# An antibody Fv against a Pelagibacterium MmcQ/YjbR protein

Our starting design is an antibody Fv that sits against a largely helical patch of its target, an MmcQ/YjbR family DNA-binding protein from Pelagibacterium. Nothing here is measured in a lab: every structure and every outcome is computed.

The target: MDFDDVFAVASKFPGVVRSTSYGTPSIKLGTKFLLREREPGILALQRPSIDERDMLIEADPGLFFITDHYRDYPYVLVRMDRLTPEHFRALFETIWREKATKSQISAYDR

The starting design: VH: QVQLQQSGPRLVRPSQTLSLTCAISGDFDSSKLNAFSWIRQSPSRGLEWLGRTFIGLIVKNDYAVSVKSRITVNPDTSRNQFTLQLNSVTPEDTALYYCARLYVKNKRFYFQYWGQGTLVTVSS VL: QSALTQPASVSGSPGQSITISCTGTSSDFADGESVTWYQQHPDKAPKVLLYYVNKRASGVSSRFSGSKSGNTASLTISGLQAEDQADYHCSSFTSSKQYVFGGGTKLTVL

A model of the two together, with the target as the first chain:
């Protein structure tokens, strides 16, 4: 996927906006940061916990990784050239639901 | 509290496929990434890990080197269960088979929840 | 052909301390800290006692302690009690992403 593909999937979720964070393309829910293309082809994506992030890396270290910068933060780095729209949607929905309002969730589930 | 309930045949003939099912119930969040394994136990080999499946956000299977040519683990998220298939069995595959849930704590992984065990005999 | 070596049996009297060893190769202990100990009573599934060499699982007595030196991990049971009579298994996660177990140790309480 490229970032346009990432936004095409994420934009189906209520309240999602495209933005810029740290000089790179990002996606937010309102003002809440969710993800950015940290460098070309590498997505930094917020996760519910460090333990869940570590399980993703254990499951597929060719797709998921971290650098020392993210050791103590609930983020995972994702190789976008190995990511499918279906897998991204599942990963994104988890963090979107954690941060969305009841109204946004109801609109999505309708 | 997670509960694992096993089912499947207890007698399998040599060269056939051993098939077992593990049903997951209790306080289990199927919307999150989870990992499960099959582990067997025999007097001659002790405990032996066979493989694992990741279920939820992604599906990924990893197998023990000793059985990777003969094993398949199939997750079924819609039924909260997963299966073991071990092809071309011999009497050396006779064992007590367990399913188990991998628990993540402080970047450590251990098998905290186990099924009741199924004794499978491979014999003519 | 367990990857990890344990003594086949150990014995002790009530109130004594006993130690069970678990020895492997450097590749068996590549993480160095992924050692787990399980207790198994007759006709029961294994139950986790210790993980990360020396961390007790929830509800496990402080009589159980663990250590590791080089490629040998040890489980120590102090104040031995009749209910400690069981099989004990060590395990590790190898550099080749395999879970490996010791052959198991039968503890007899005299």
């Amino acid at each position: 996927m490229d970032f346009d593909d990432v936004f095409a999937v994420a934009s189906k979720f209520p309240g999602v906006v495209r933005s810029t964070s740290y000089g790179t393309p990002s996606i937010k829910l309102g003002t809440k940061f969710l993800l950015r293309e940290r460098e070309p082809g590498i997505l930094a994506l917020q996760r519910p916990s460090i333990d869940e992030r570590d399980m993703l890396i254990e499951a597929d270290p060719g797709l998921f990784f971290i650098t020392d910068h993210y050791r103590d933060y609930p983020y995972v780095l994702v190789r976008m050239d190995r990511l499918t729209p279906e897998h991204f949607r599942a990963l994104f929905e988890t963090i979107w639901r954690e941060k969305a309002t009841k109204s946004q969730i109801s609109a999505y589930d309708r | 509290q997670v509960q694992l309930q096993q089912s499947g045949p207890r007698l399998v003939r040599p060269s056939q496929t051993l098939s077992l099912t593990c049903a997951i119930s209790g306080d289990f969040d199927s919307s999150k990434l989870n990992a499960f394994s099959w582990i067997r136990q025999s007097p001659s080999r002790g405990l032996e890990w066979l493989g694992r499946t990741f279920i939820g956000l992604i599906v990924k299977n990893d197998y023990a080197v000793s059985v990777k040519s003969r094993i398949t683990v199939n997750p079924d998220t819609s039924r909260n269960q997963f299966t073991l298939q071990l092809n071309s069995v011999t009497p050396e595959d006779t064992a007590l088979y367990y399913c188990a849930r991998l628990y993540v704590k402080n970047k450590r992984f251990y098998f905290q929840y186990w099924g009741q065990g199924t004794l499978v005999t491979v014999s003519s | 052909q367990s990857a990890l070596t344990q003594p086949a049996s150990v014995s002790g009297s009530p109130g004594q301390s006993i130690t069970i060893s678990c020895t492997g190769t450097s590749s068996d202990f590549a993480d160095g800290e992924s050692v787990t100990w399980y207790q198994q009573h007759p006709d029961k599934a294994p139950k986790v006692l210790l993980y990360y060499v020396n961390k007790r699982a929830s509800g496990v007595s402080s009589r159980f302690s663990g250590s590791k030196s080089g490629n040998t991990a040890s489980l120590t049971i102090s104040g031995l009690q009749a209910e400690d009579q069981a099989d004990y298994h060590c395990s590790s996660f190898t550099s080749s992403k395999q879970y490996v177990f010791g052959g198991g140790t039968k503890l007899t309480v005299l």

Numbering runs sequentially along each chain. Binder residues carry VH or VL, and unprefixed residues belong to the target.

VH makes most of the contacts. In CDR-H1, VH L33 rests on M55 and L56. In CDR-H2, VH R52 forms a salt bridge with E58, VH F54 covers M55, E58 and A59, and VH K60 hydrogen-bonds to the backbone of A59. VH L57 reaches A90 and L91, while VH I58 meets A59 and H87. From CDR-H3, VH V104 touches D51 and M55, VH K107 lies against D54, and VH F109 joins VL F93 at E58.

## CDR-H2 and its surroundings

We compare each candidate with the incumbent, the best design so far. The first carries VH F54L and is predicted to bind far more weakly. The phenylalanine spans M55, E58 and A59, and a smaller, branched leucine probably cannot cover the same surface. That is an inference, since this candidate cannot be placed reliably on the target.

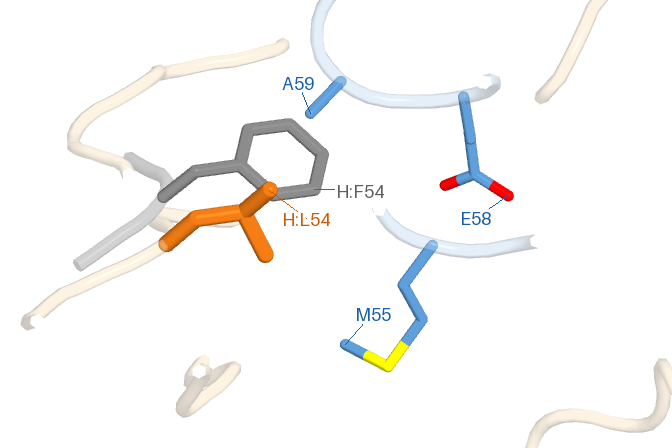
VH F54L beside M55, E58 and A59, with the old side chain gray, the new one orange and target residues blue. In every panel, a dashed line is a polar contact in that particular model; a bond that most other predictions lack is treated as absent in the text.

Next comes VH S31T/R52K, and predicted binding is again much weaker. VH S31 only grazes T94, whereas VH R52 lies against E58 and pairs with its charge. Lysine keeps the charge but lacks arginine's broad, flat end group, which makes it the natural suspect. With two substitutions and no trustworthy model of the complex, however, we cannot assign the blame.

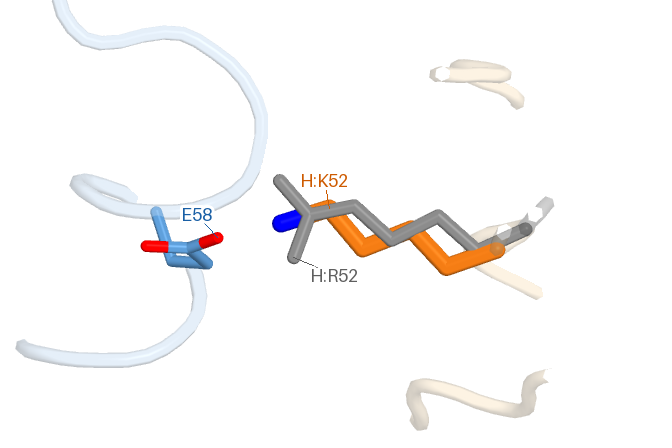
VH R52K beside target residue E58.

With VH K60M, the Fv is predicted to bind more weakly. Lysine donates a hydrogen bond to the backbone of A59, which a methionine side chain cannot do. Losing that bond, or a positive charge near an acidic surface, may be the cause, though the new binding position is uncertain.

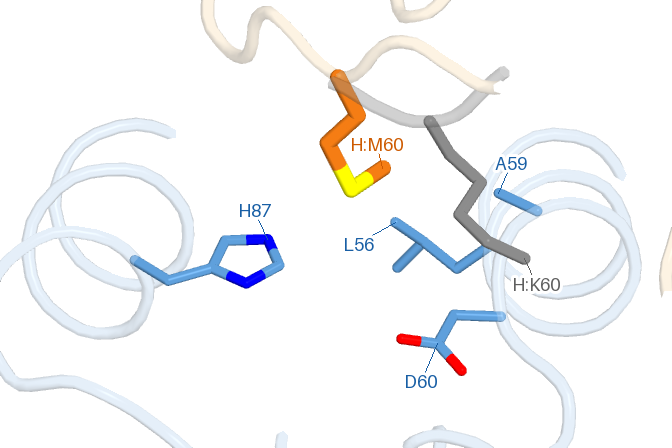
VH K60M with target residues L56, A59, D60 and H87.

VH L57V is predicted to bind more tightly. Valine keeps the contacts with A90 and L91, and its neighbour VH I58 now reaches L56. Perhaps the shorter side chain lets the loop settle more snugly onto this hydrophobic patch. This candidate becomes the incumbent.

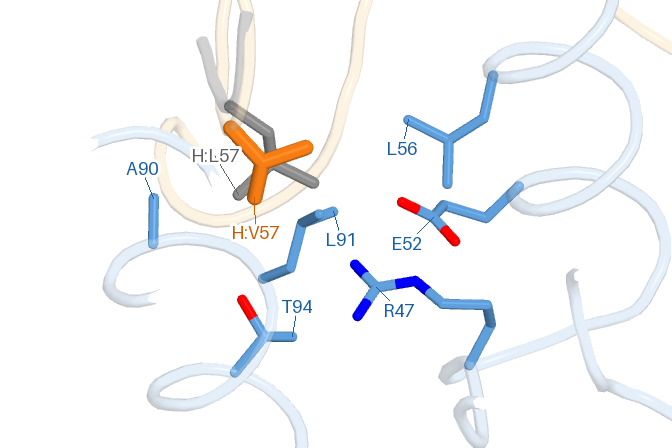
VH L57V among target residues including L56, A90 and L91.

## CDR-H1 and the surface around M55

On that background, VH L33Y is expected to bind far more weakly. Leucine offers M55 and L56 a compact, nonpolar partner, and tyrosine may be too bulky or too polar for the spot. No dependable arrangement emerges to test the idea, and we keep leucine.

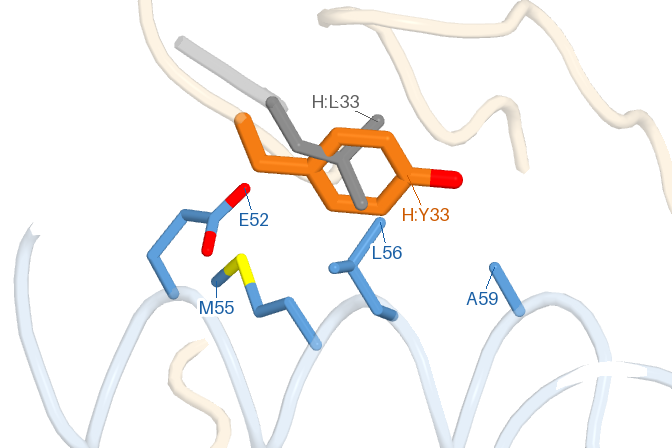
VH L33Y with target residues E52, M55, L56 and A59.

Two positions along, VH A35M leaves predicted binding about the same. Alanine only brushes M55, and methionine, for all its extra length, does no more. The incumbent stays.

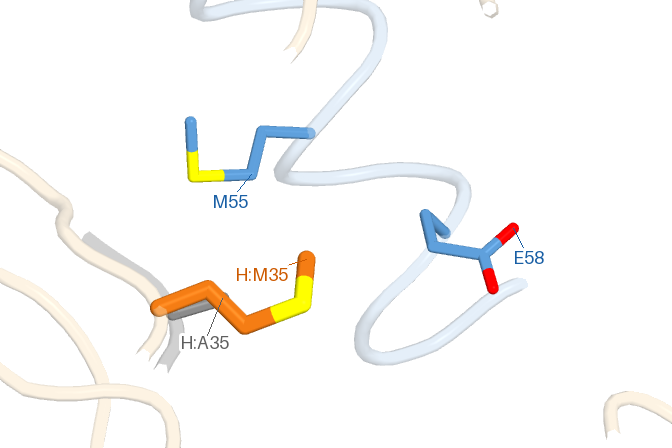
VH A35M with target residues M55 and E58.

## The CDR3 loops and the acidic helix face

Now take VH V104W, which is predicted to bind far more tightly. In the incumbent, valine touches only M55. Tryptophan spreads across D54, M55 and E58 and makes hydrogen bonds with D51, including its backbone. A broad ring bearing a hydrogen-bond donor seems well suited to a methionine surrounded by acidic residues.

The neighbours adjust too. VH K107 gains a salt bridge with D54, while VH R52 and VH F54 stop packing against E58 and VH K60 loses its bond to A59. We carry the tryptophan forward alongside VH V57.

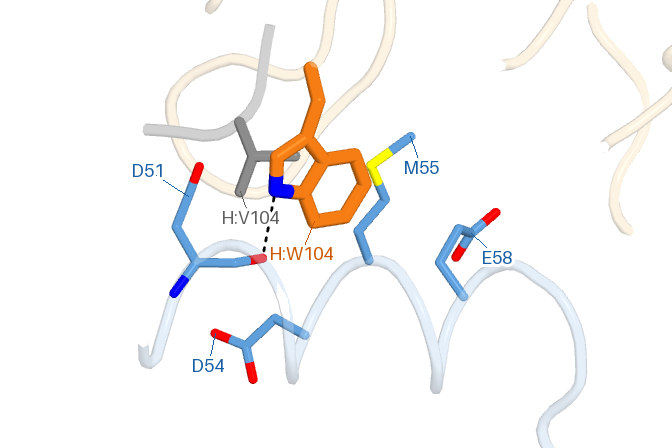
VH V104W with target residues D51, D54, M55 and E58.

Pair VH W104Y with VL F93Y, and the candidate is predicted to bind more weakly. VH Y104 touches D51, D54 and M55, but lacks tryptophan's hydrogen bonds to D51 and its reach to E58. The VH K107 salt bridge also goes. New hydrogen bonds do form, from VL Y93 to E58 and from the backbones of VH S31 and VH N106 to T94 and D51, respectively. The smaller ring at VH 104 plausibly costs more than these return, but neither substitution is tested alone, and neither is kept.

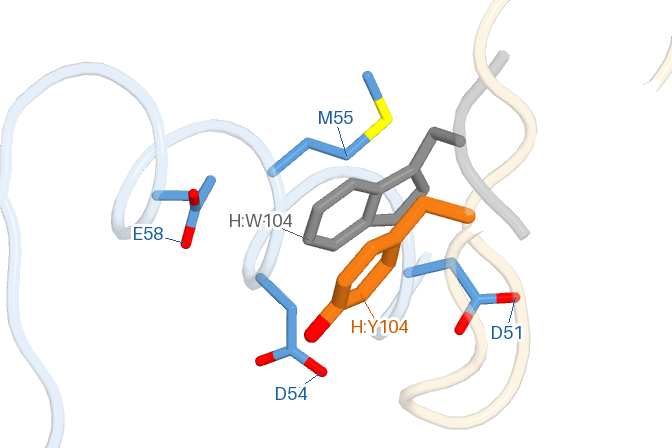
VH W104Y with target residues D51, D54, M55 and E58.

VH F109S makes essentially no difference to predicted binding. The phenylalanine lies against M55 and E58, while serine has no lasting contact with the target. VH R52 and VH F54 regain their packing against E58, but VH W104 loses its bond to the D51 backbone and VH K107 its salt bridge. Gains and losses appear to cancel, and the incumbent stands.

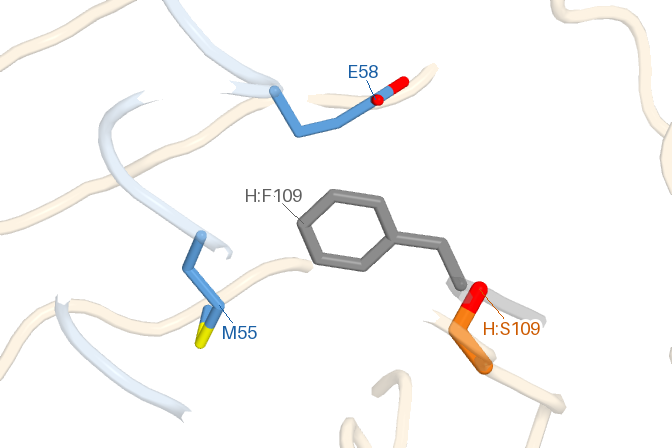
VH F109S with target residues M55 and E58.

Combining VH F109S with VL S95T also leaves predicted binding level with the incumbent. Neither serine nor threonine at VL 95 engages the target consistently. The rest shifts much as it does with VH F109S alone, although VH W104 also loses touch with D54. The VL substitution seems to add nothing, and we set the pair aside.

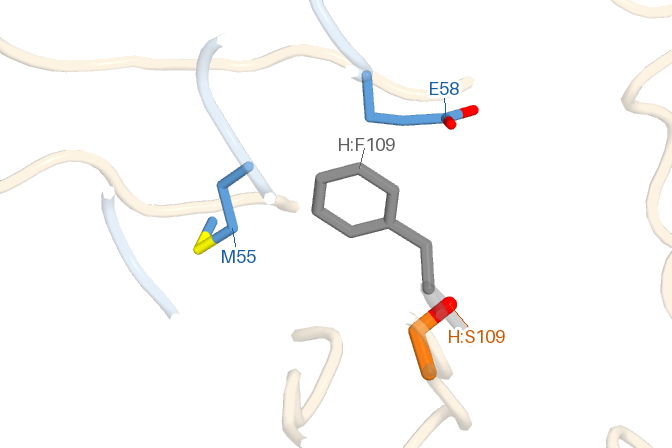
VH F109S, from the pairing with VL S95T, beside M55 and E58.

The combination VH A35M/F109S is predicted to bind more tightly. VH M35 now presses against the target's M55, which VH 109 no longer touches. VH R52 and VH F54 again pack against E58, and VH W104 keeps its bond to the D51 backbone, though the VH K107 salt bridge is lost.

Since the serine alone is neutral on this incumbent, the methionine makes the difference here. Removing the phenyl ring may give it room to reach M55. Bear in mind that VH A35M alone was tried without VH W104, so the tryptophan may matter too. Both substitutions join the incumbent.

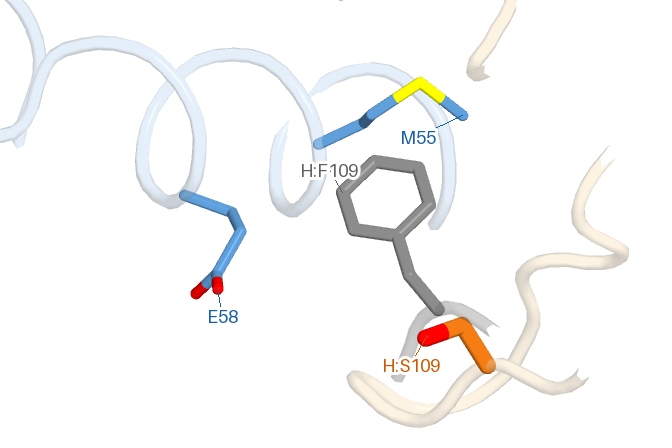
VH F109S, from VH A35M/F109S, beside M55 and E58.

## Where CDR-H1 and CDR-H2 meet the helix

In this new setting, VH F54L is predicted to bind more weakly. This time we can inspect the contacts: leucine holds on to M55 but gives up E58 and A59. VH R52 also loses its packing against E58, and VH I58 its contact with F64. That supports our earlier reading that the ring's breadth matters, and phenylalanine stays.

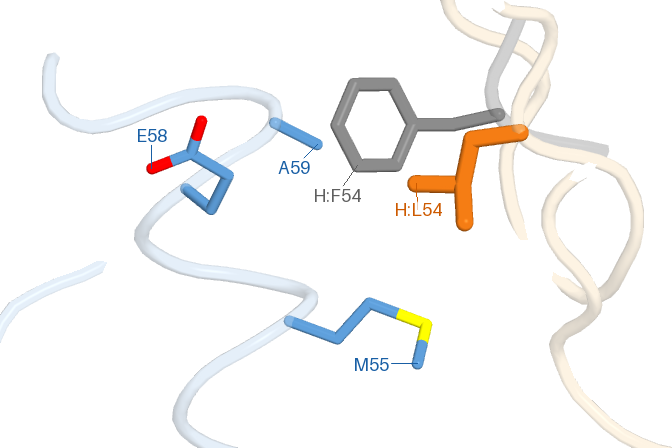
VH F54L with target residues M55, E58 and A59.

Returning to VH L33Y, we get a candidate predicted to bind far more weakly. Tyrosine still touches M55 and L56, so its own contacts do not explain the drop. Elsewhere, VH R52 loses packing against E58 and VH I58 against L56, suggesting that the larger ring disturbs how CDR-H2 sits.

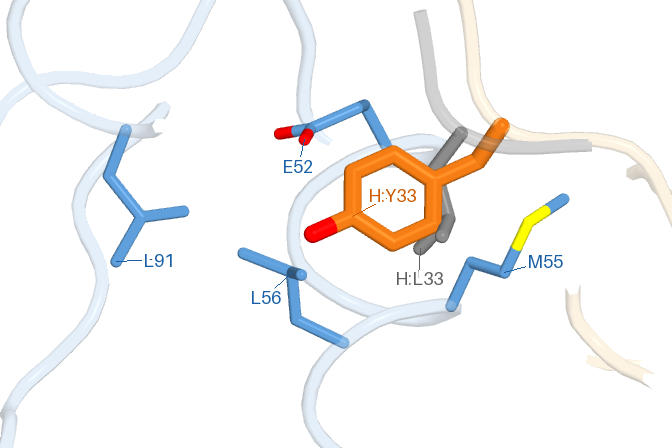
VH L33Y with target residues E52, M55, L56 and L91.

For VH L33Y/R52K, predicted binding is likewise much weaker than the incumbent's. Tyrosine adds a contact with E52, and lysine keeps the salt bridge to E58 without arginine's packing. VH I58 loses L56, and VH K105 loses D51. The tyrosine alone already causes a large drop, so we cannot tell what the lysine costs. Neither substitution is kept.

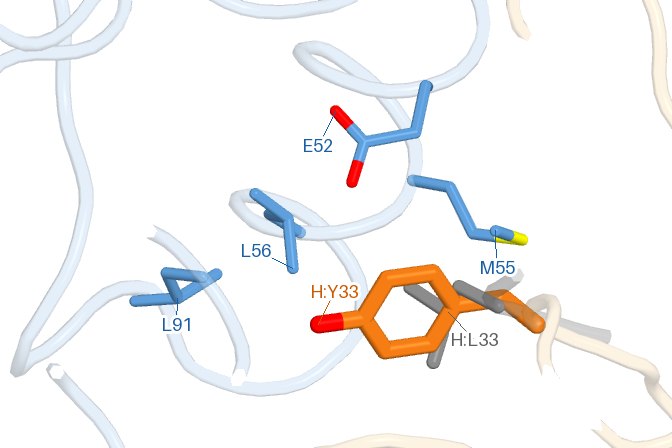
VH L33Y, from VH L33Y/R52K, beside E52, M55, L56 and L91.

## The interface as a whole

The best design of the series carries VH A35M/L57V/V104W/F109S, with VL unchanged. It is predicted to bind far more tightly than the start, and its interface is modelled with confidence.

Its sequence: VH: QVQLQQSGPRLVRPSQTLSLTCAISGDFDSSKLNMFSWIRQSPSRGLEWLGRTFIGVIVKNDYAVSVKSRITVNPDTSRNQFTLQLNSVTPEDTALYYCARLYWKNKRSYFQYWGQGTLVTVSS VL: QSALTQPASVSGSPGQSITISCTGTSSDFADGESVTWYQQHPDKAPKVLLYYVNKRASGVSSRFSGSKSGNTASLTISGLQAEDQADYHCSSFTSSKQYVFGGGTKLTVL

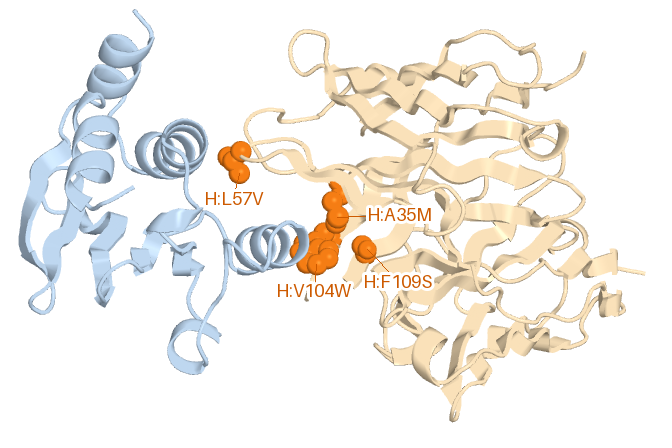
The whole final complex, with the target pale blue, the binder pale orange and side chains that differ from the start as orange spheres.

So what does this target want? The predictions favor hydrophobic cover around M55, with polar partners for the acidic residues beside it. That means tryptophan at VH 104 to span the helix face and bond to D51, phenylalanine at VH 54, and a compact leucine at VH 33. Methionine at VH 35 is favored in company with a small serine at VH 109.

Around that core, valine at VH 57 suits A90 and L91, and VH I58 covers L56, F64 and H87. VH R52 and VL K97 supply positive charges for E58, and lysine is preferred to methionine at VH 60, at least in the starting design.

The predictions argue against tyrosine at VH 33 and leucine at VH 54 in both settings tried. Lysine at VH 52 and tyrosine at VH 104 also deserve caution, though the evidence against them comes only from paired substitutions.